# Mutations in a minibinder against TsaE

The target was the tRNA threonylcarbamoyladenosine biosynthesis protein TsaE from the Bacteroidota/Chlorobiota group.

Target sequence: MKFKNISESDYIKLFDLIQKKDKSLKIFLFSGKVGSGKTTMIKSFTNKLSVNNNTSSPTFNIVNEYKDDDKKSIYHFDLYRLKSINDLVEIGFGEYINSGNYCFIEWPEIAYSFFVDKYISINISINSKNSRDIDITFH

Starting binder: MSREEELAEAAVAVLKKHPNSAKVFRSVAVLMRNMRYLDRAVFEEYLERLRALRRDFEARGEGYEWGARELARVIERLERQ

The predicted pose of the binder on its target:
Amino acid sequence: MKFKNISESDYIKLFDLIQKKDKSLKIFLFSGKVGSGKTTMIKSFTNKLSVNNNTSSPTFNIVNEYKDDDKKSIYHFDLYRLKSINDLVEIGFGEYINSGNYCFIEWPEIAYSFFVDKYISINISINSKNSRDIDITFH
Amino acid sequence: MSREEELAEAAVAVLKKHPNSAKVFRSVAVLMRNMRYLDRAVFEEYLERLRALRRDFEARGEGYEWGARELARVIERLERQ
């Protein structure tokens, strides 16, 4: 699915469209240049899943954990600073992505061999200062 | 060396470093399961390396007993698929 000239206020509508198509998909891979708005879109999606204050475990460098309204974990990964796939294996990345919990993953390229099916790729391209083109692919 | 070969080598190296970490073993299981899809020849080679690693853990004994048993379980799952 391709969407042009999307603003931040539209991101929740994108999440609703994705869930309408397949609510079972929990793995979201976010690609785009620095400043494209990956983290902002992830925050919009996580706010849709949690209407209460979230607790997150302290994490350095790689993963943040949130709780949804049912106390289930939501994981936010930023893989930008990883130097090798060994770091992913050491943190137990396979356990997170097989947990059945939402995983929102920025800079997923180093981890692509962890994903063969049942995930969503979101590519964010900058159009202008306040506008994005969004390409969503179901796998 | 292919990306799939790098992943498989990384998996074995991390298991040696963390022989008692359930989360490491579960992550290796995911990678090896996916390797069957990505590159069957690499999968078969590294399945054999996992078998050799299990034998090494068994020979070491103390401190490796859990890791040896967990490797056996991972290998069994991979063989059934």

All structures and binding outcomes described here were computed predictions, not measurements.

## A10E and L31K

Binder Ala10, in helix 1, grazed target Ile85 and Asn86, while Leu31, in helix 2, rested against target Phe114. The predicted effect of mutating both was strongly negative, and the starting design remained the baseline. The variant had no reliable placement on the target. Charges probably suited this largely hydrophobic surface poorly, though either mutation could have been responsible.

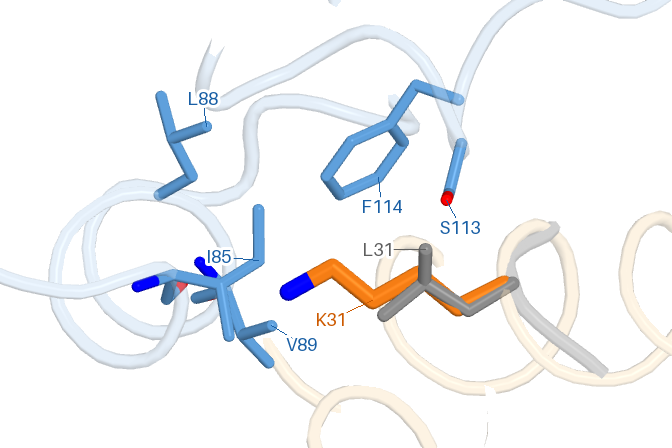
L31K overlaid on the earlier design's pose near target Ile85, Val89 and Phe114, with the old side chain gray, the new one orange and target residues blue. These views use one predicted model apiece and draw its polar contacts as dashes; the text counts only contacts that most of the models share.

## V30N

Binder Val30, in helix 2, lay against target Gly94. The asparagine variant scored below the baseline and was dropped. Its binding position was uncertain, perhaps because a polar amide was costly to bury here.

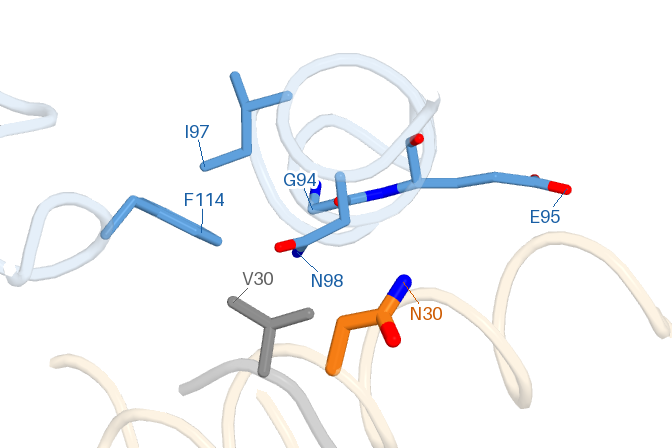
V30N near target Gly94, Glu95 and Asn98.

## H18N

Binder His18, in the loop after helix 1, contacted target Glu90. Asparagine left predicted binding essentially unchanged and was not adopted. Asn18 only brushed Glu90, while binder Leu31 gained contact with target Ser113. The histidine contact seemed dispensable.

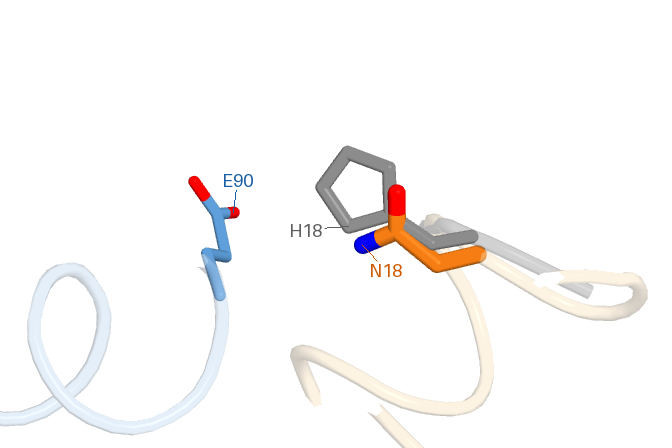
H18N beside target Glu90.

## E6A and S27T

Binder Glu6, in helix 1, had no consistent target contact. Ser27, in helix 2, touched target Val89 and Gly92 and hydrogen-bonded to the backbone of Gly92, Phe93 and Gly94. The pair was predicted to improve binding greatly and became the baseline.

Ala6 grazed target Ile85. Thr27 kept only the Gly94 hydrogen bond but nestled against Val89, Gly92, Gly94 and Phe114. Binder Arg3, Glu4 and Leu7 gained contacts with target Tyr112, Ser113 and Phe114, respectively, while binder Val24 and Val30 lost theirs with Glu90 and Gly94. Threonine's extra methyl plausibly filled space while its hydroxyl still bonded, but this variant could not separate the two mutations.

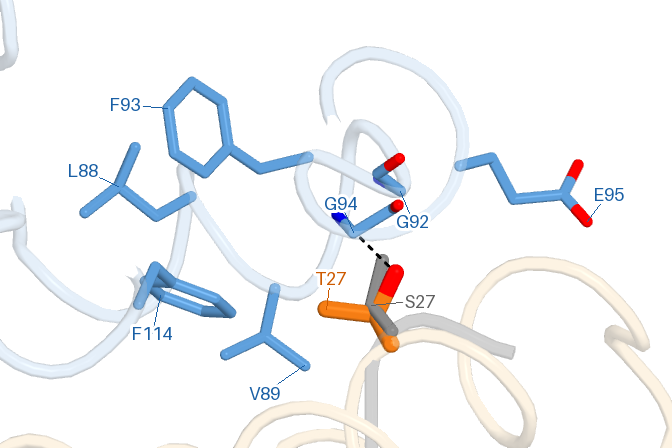
S27T among target Val89, Gly92, Gly94 and Phe114.

## R26K

Binder Arg26, in helix 2, lay along target Glu95 and formed a salt bridge with it. Lysine scored level with the baseline and was not kept. It retained the contact without the salt bridge, while binder Thr27 gained a hydrogen bond to the target Phe93 backbone and Val30 returned to Gly94. Either these gains compensated or the bridge mattered little.

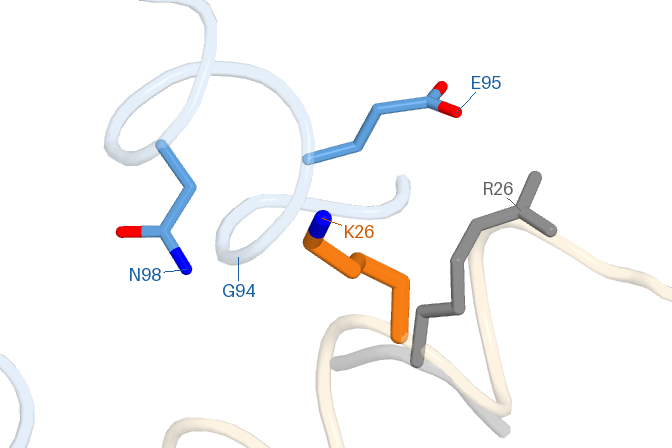
R26K near target Gly94, Glu95 and Asn98.

## Y64H

Binder Tyr64, in a loop, made no lasting contact with the target. The predicted effect of histidine was neutral, and the baseline stood. His64 also stayed clear of the interface, which likely explained the indifference.

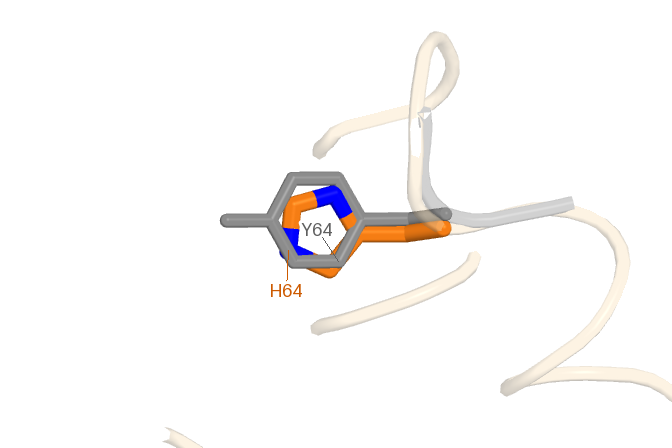
Y64H, with no target residue close enough to draw.

## V14A

Binder Val14, in helix 1, sat against target Asn86, Val89 and Glu90. Alanine was predicted to impair binding severely and was discarded. Ala14 reached only Val89. Binder Lys23 and Arg26 also lost packing against target Glu95, as did Leu31 against Ser113. Valine's branched side chain apparently filled a space that helped seat both helices.

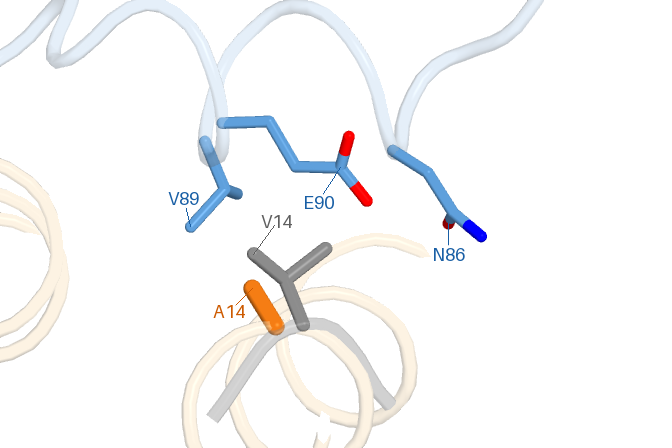
V14A facing target Asn86, Val89 and Glu90.

## K23E and T27I

In binder helix 2, Lys23 touched target Ile91, Gly92 and Glu95, while Thr27 fitted against Val89, Gly92, Gly94 and Phe114, hydrogen-bonding to the Gly94 backbone. This variant scored far below the baseline and was rejected. No dependable binding arrangement emerged. Glu23 may have repelled target Glu95, and the bulkier Ile27 lacked a hydroxyl for the backbone bond; either could have contributed.

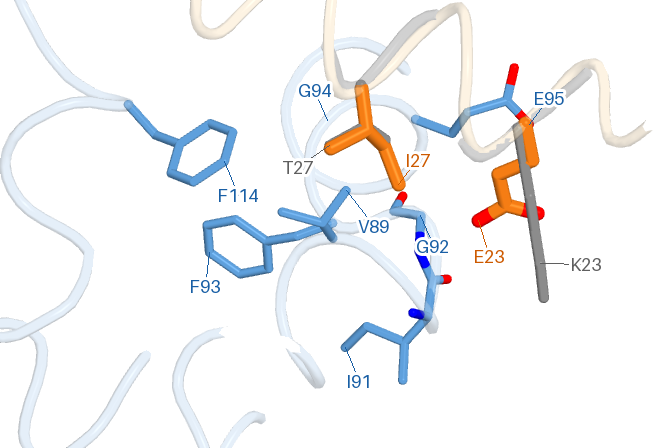
T27I and K23E overlaid on the earlier design's pose near target Gly92, Gly94, Glu95 and Phe114.

## V24W and R26W

Binder Val24, in helix 2, only skimmed target Val89 and Glu90, while Arg26 paired with target Glu95. With tryptophan at both positions, the predicted effect was strongly negative, so the baseline stayed. The complex could not be placed with confidence. One or both large rings may have crowded the helix away from the target.

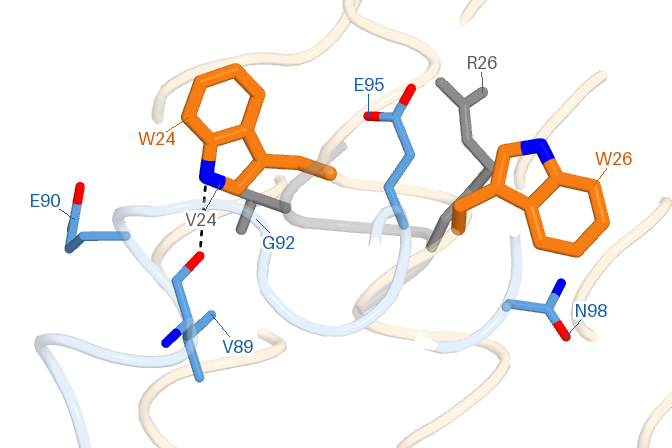
V24W and R26W near target Val89, Glu90 and Glu95.

## A6M

Binder Ala6 lightly touched target Ile85. Methionine made no appreciable difference to predicted binding and was not retained. The longer side chain still only grazed Ile85, suggesting an edge position with little packing to gain.

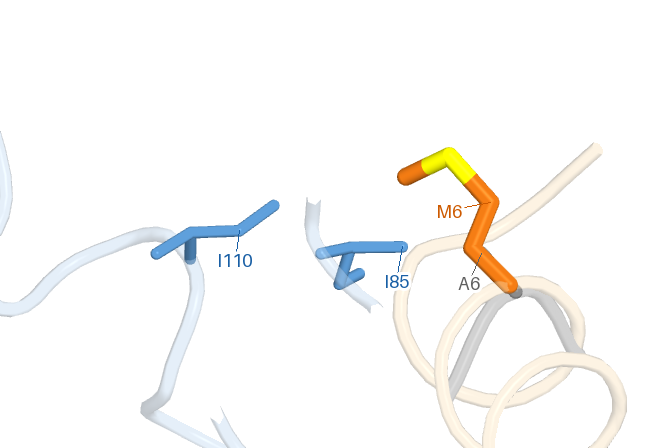
A6M near target Ile85 and Ile110.

## A13S and T27S

Binder Ala13, in helix 1, brushed target Asn86, while Thr27 held its place among target Val89, Gly92, Gly94 and Phe114. The two serines were predicted to impair binding greatly and were dropped.

Ser13 still brushed Asn86. Ser27 kept the Gly94 hydrogen bond but packed only against Gly92. Binder Arg3, Glu4 and Lys23 lost contacts with target Tyr112, Ser113 and Glu95, although Val30 regained Gly94. This fitted a role for threonine's methyl, but serine's weaker helix preference at position 13 could also have mattered.

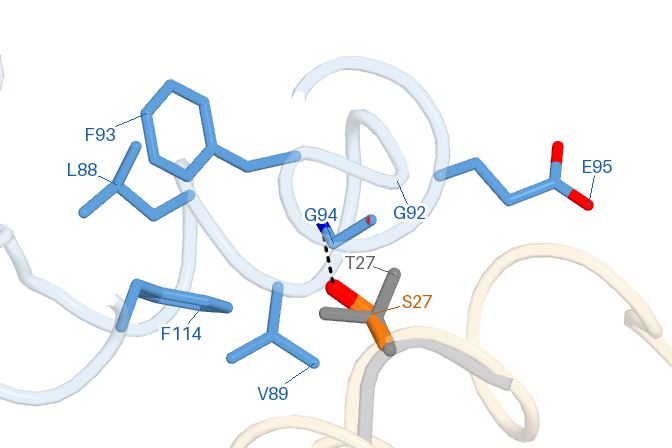
T27S among target Val89, Gly92, Gly94 and Phe114.

## L7A

Binder Leu7, in helix 1, pressed against target Ile85 and Phe114. The alanine variant scored above the baseline and replaced it. Ala7 only skimmed target Ile85 and Ser113, while binder Val24 recovered its contact with target Glu90. A smaller side chain may have let the helices settle better, though the contacts alone did not explain the gain.

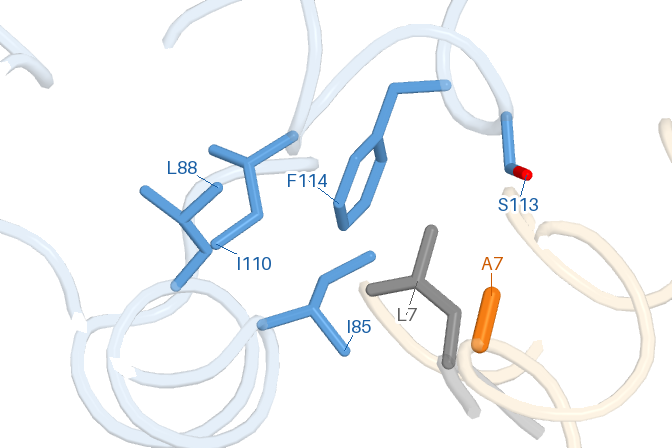
L7A near target Ile85, Ser113 and Phe114.

## R26L and N34G

In binder helix 2, Arg26 formed its salt bridge with target Glu95, while Asn34 hydrogen-bonded to the backbone of target Ser113 and Phe114 and touched Val116. The predicted effect was sharply negative, and neither mutation was kept.

Leu26 touched Glu95 without a salt bridge, and Gly34 merely grazed Val116. Binder Glu4 and Val24 lost contacts, while Thr27 gained a bond to the target Gly92 backbone and Val30 reached Gly94 and Asn98. Since R26K had shed the bridge harmlessly, the lost Asn34 bonds or glycine's flexibility seemed likelier causes, though neither mutation was tested alone.

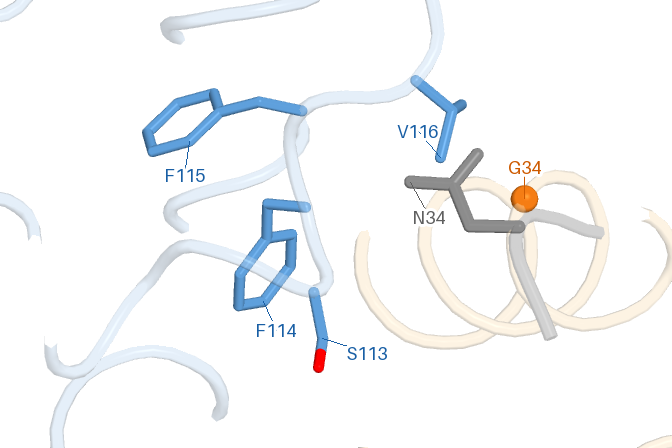
N34G beside target Ser113, Phe114 and Val116.

## E4M and V24A

Binder Glu4, in helix 1, hydrogen-bonded to target Ser113, and Val24 rested against target Glu90. The double mutant scored well below the baseline and was set aside.

Met4 touched Ser113 without the hydrogen bond, and Ala24 only brushed target Val89. Binder Arg3 exchanged its contact with target Tyr112 for a bond to the Glu109 backbone, and Leu38 left Ser113. The missing Glu4 bond, the reduced packing at position 24, or both may have loosened the fit.

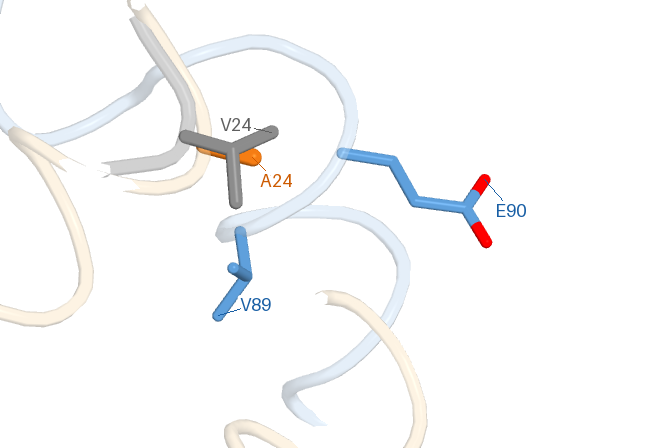
V24A near target Val89 and Glu90.

## M35A

Binder Met35, in helix 2, made glancing contact with target Ser113. Alanine had a neutral predicted effect and was not carried forward. Ala35 had no persistent contact, and binder Leu38 also lost Ser113, suggesting that both contacts were peripheral.

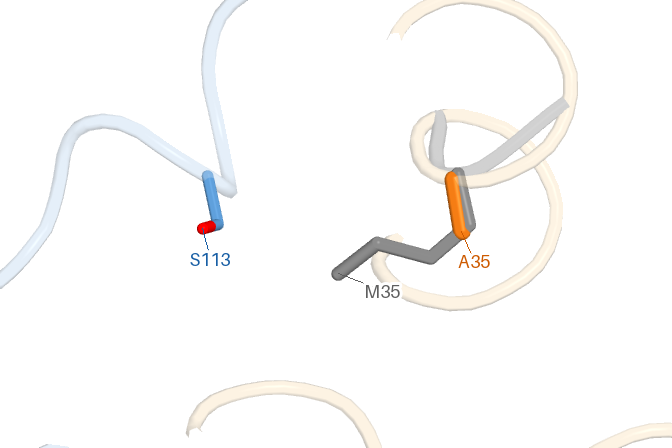
M35A near target Ser113.

## M35L

Binder Met35, still grazing target Ser113, was next changed to leucine. The variant scored about even with the baseline, which was retained. Leu35 made no regular target contact, again implying that this position contributed little.

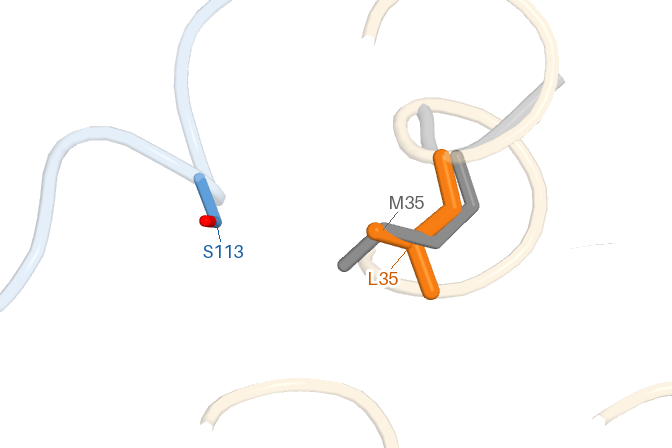
M35L near target Ser113.

## R26K with Ala7 present

Binder Arg26, still paired with target Glu95, was changed to lysine in the newer baseline. Predicted binding held steady, and arginine stayed. This time Lys26 preserved both the packing and the salt bridge, so the two basic residues appeared interchangeable.

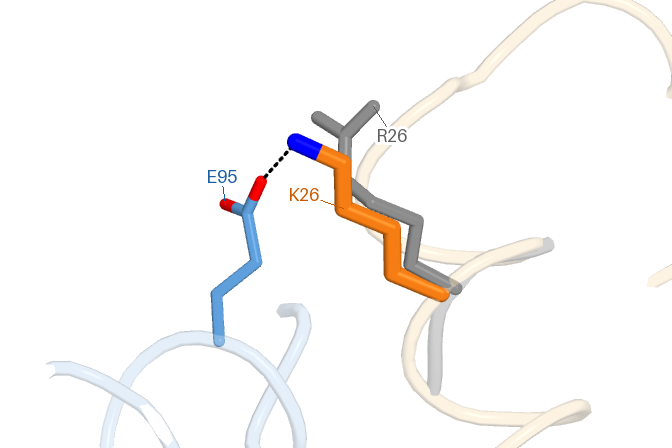
R26K beside target Glu95.

## Y37E

Binder Tyr37, in helix 2, had touched target Val116 in the starting design but had no stable contact in the baseline. Glutamate scored much the same and was not adopted. Glu37 only grazed Val116, probably remaining exposed enough to tolerate a charge.

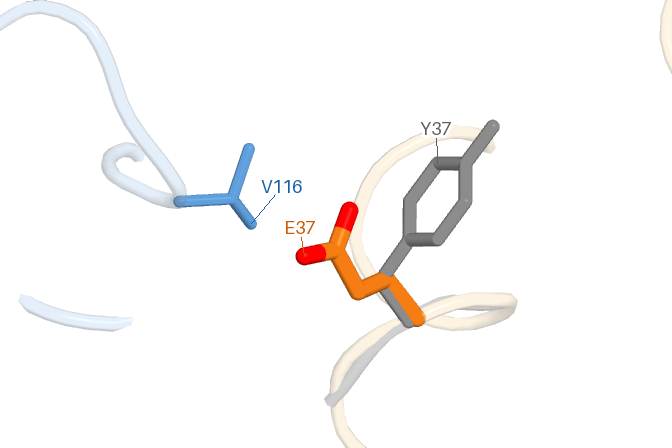
Y37E near target Val116.

## The final design

The best design carried E6A, L7A and S27T. It scored far above the start, with a confidently predicted interface.

Final binder: MSREEAAAEAAVAVLKKHPNSAKVFRTVAVLMRNMRYLDRAVFEEYLERLRALRRDFEARGEGYEWGARELARVIERLERQ

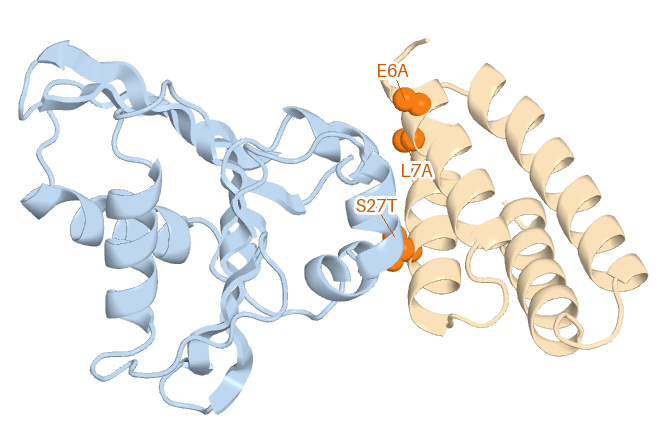
The final complex, with the target pale blue, the binder pale orange and side chains that differ from the start shown as orange spheres.

## What the predictions favored against TsaE

The predictions favored compact side chains against the target surface running from Ile85 to Glu95 and from Tyr112 to Val116. The clearest single-mutation evidence supported valine over alanine at binder position 14, facing target Asn86, Val89 and Glu90, and alanine over leucine at position 7, near Ile85. Valine was also preferred to asparagine at position 30.

Paired mutations pointed, less certainly, to threonine at binder position 27, combining a methyl for packing with a hydroxyl for the target Gly94 backbone. They also supported Asn34 for backbone bonds to target Ser113 and Phe114, Glu4 for bonding to Ser113, a small Ala10, hydrophobic Val24 and Leu31, and Lys23 near target Glu95. Arginine and lysine served equally at position 26, while positions 6, 18, 35, 37 and 64 tolerated the single substitutions tried.

The combinations to avoid, by these predictions, were charges at binder positions 10 and 31, an acid at 23 with isoleucine at 27, tryptophans at 24 and 26, serines at 13 and 27, leucine at 26 with glycine at 34, and methionine at 4 with alanine at 24.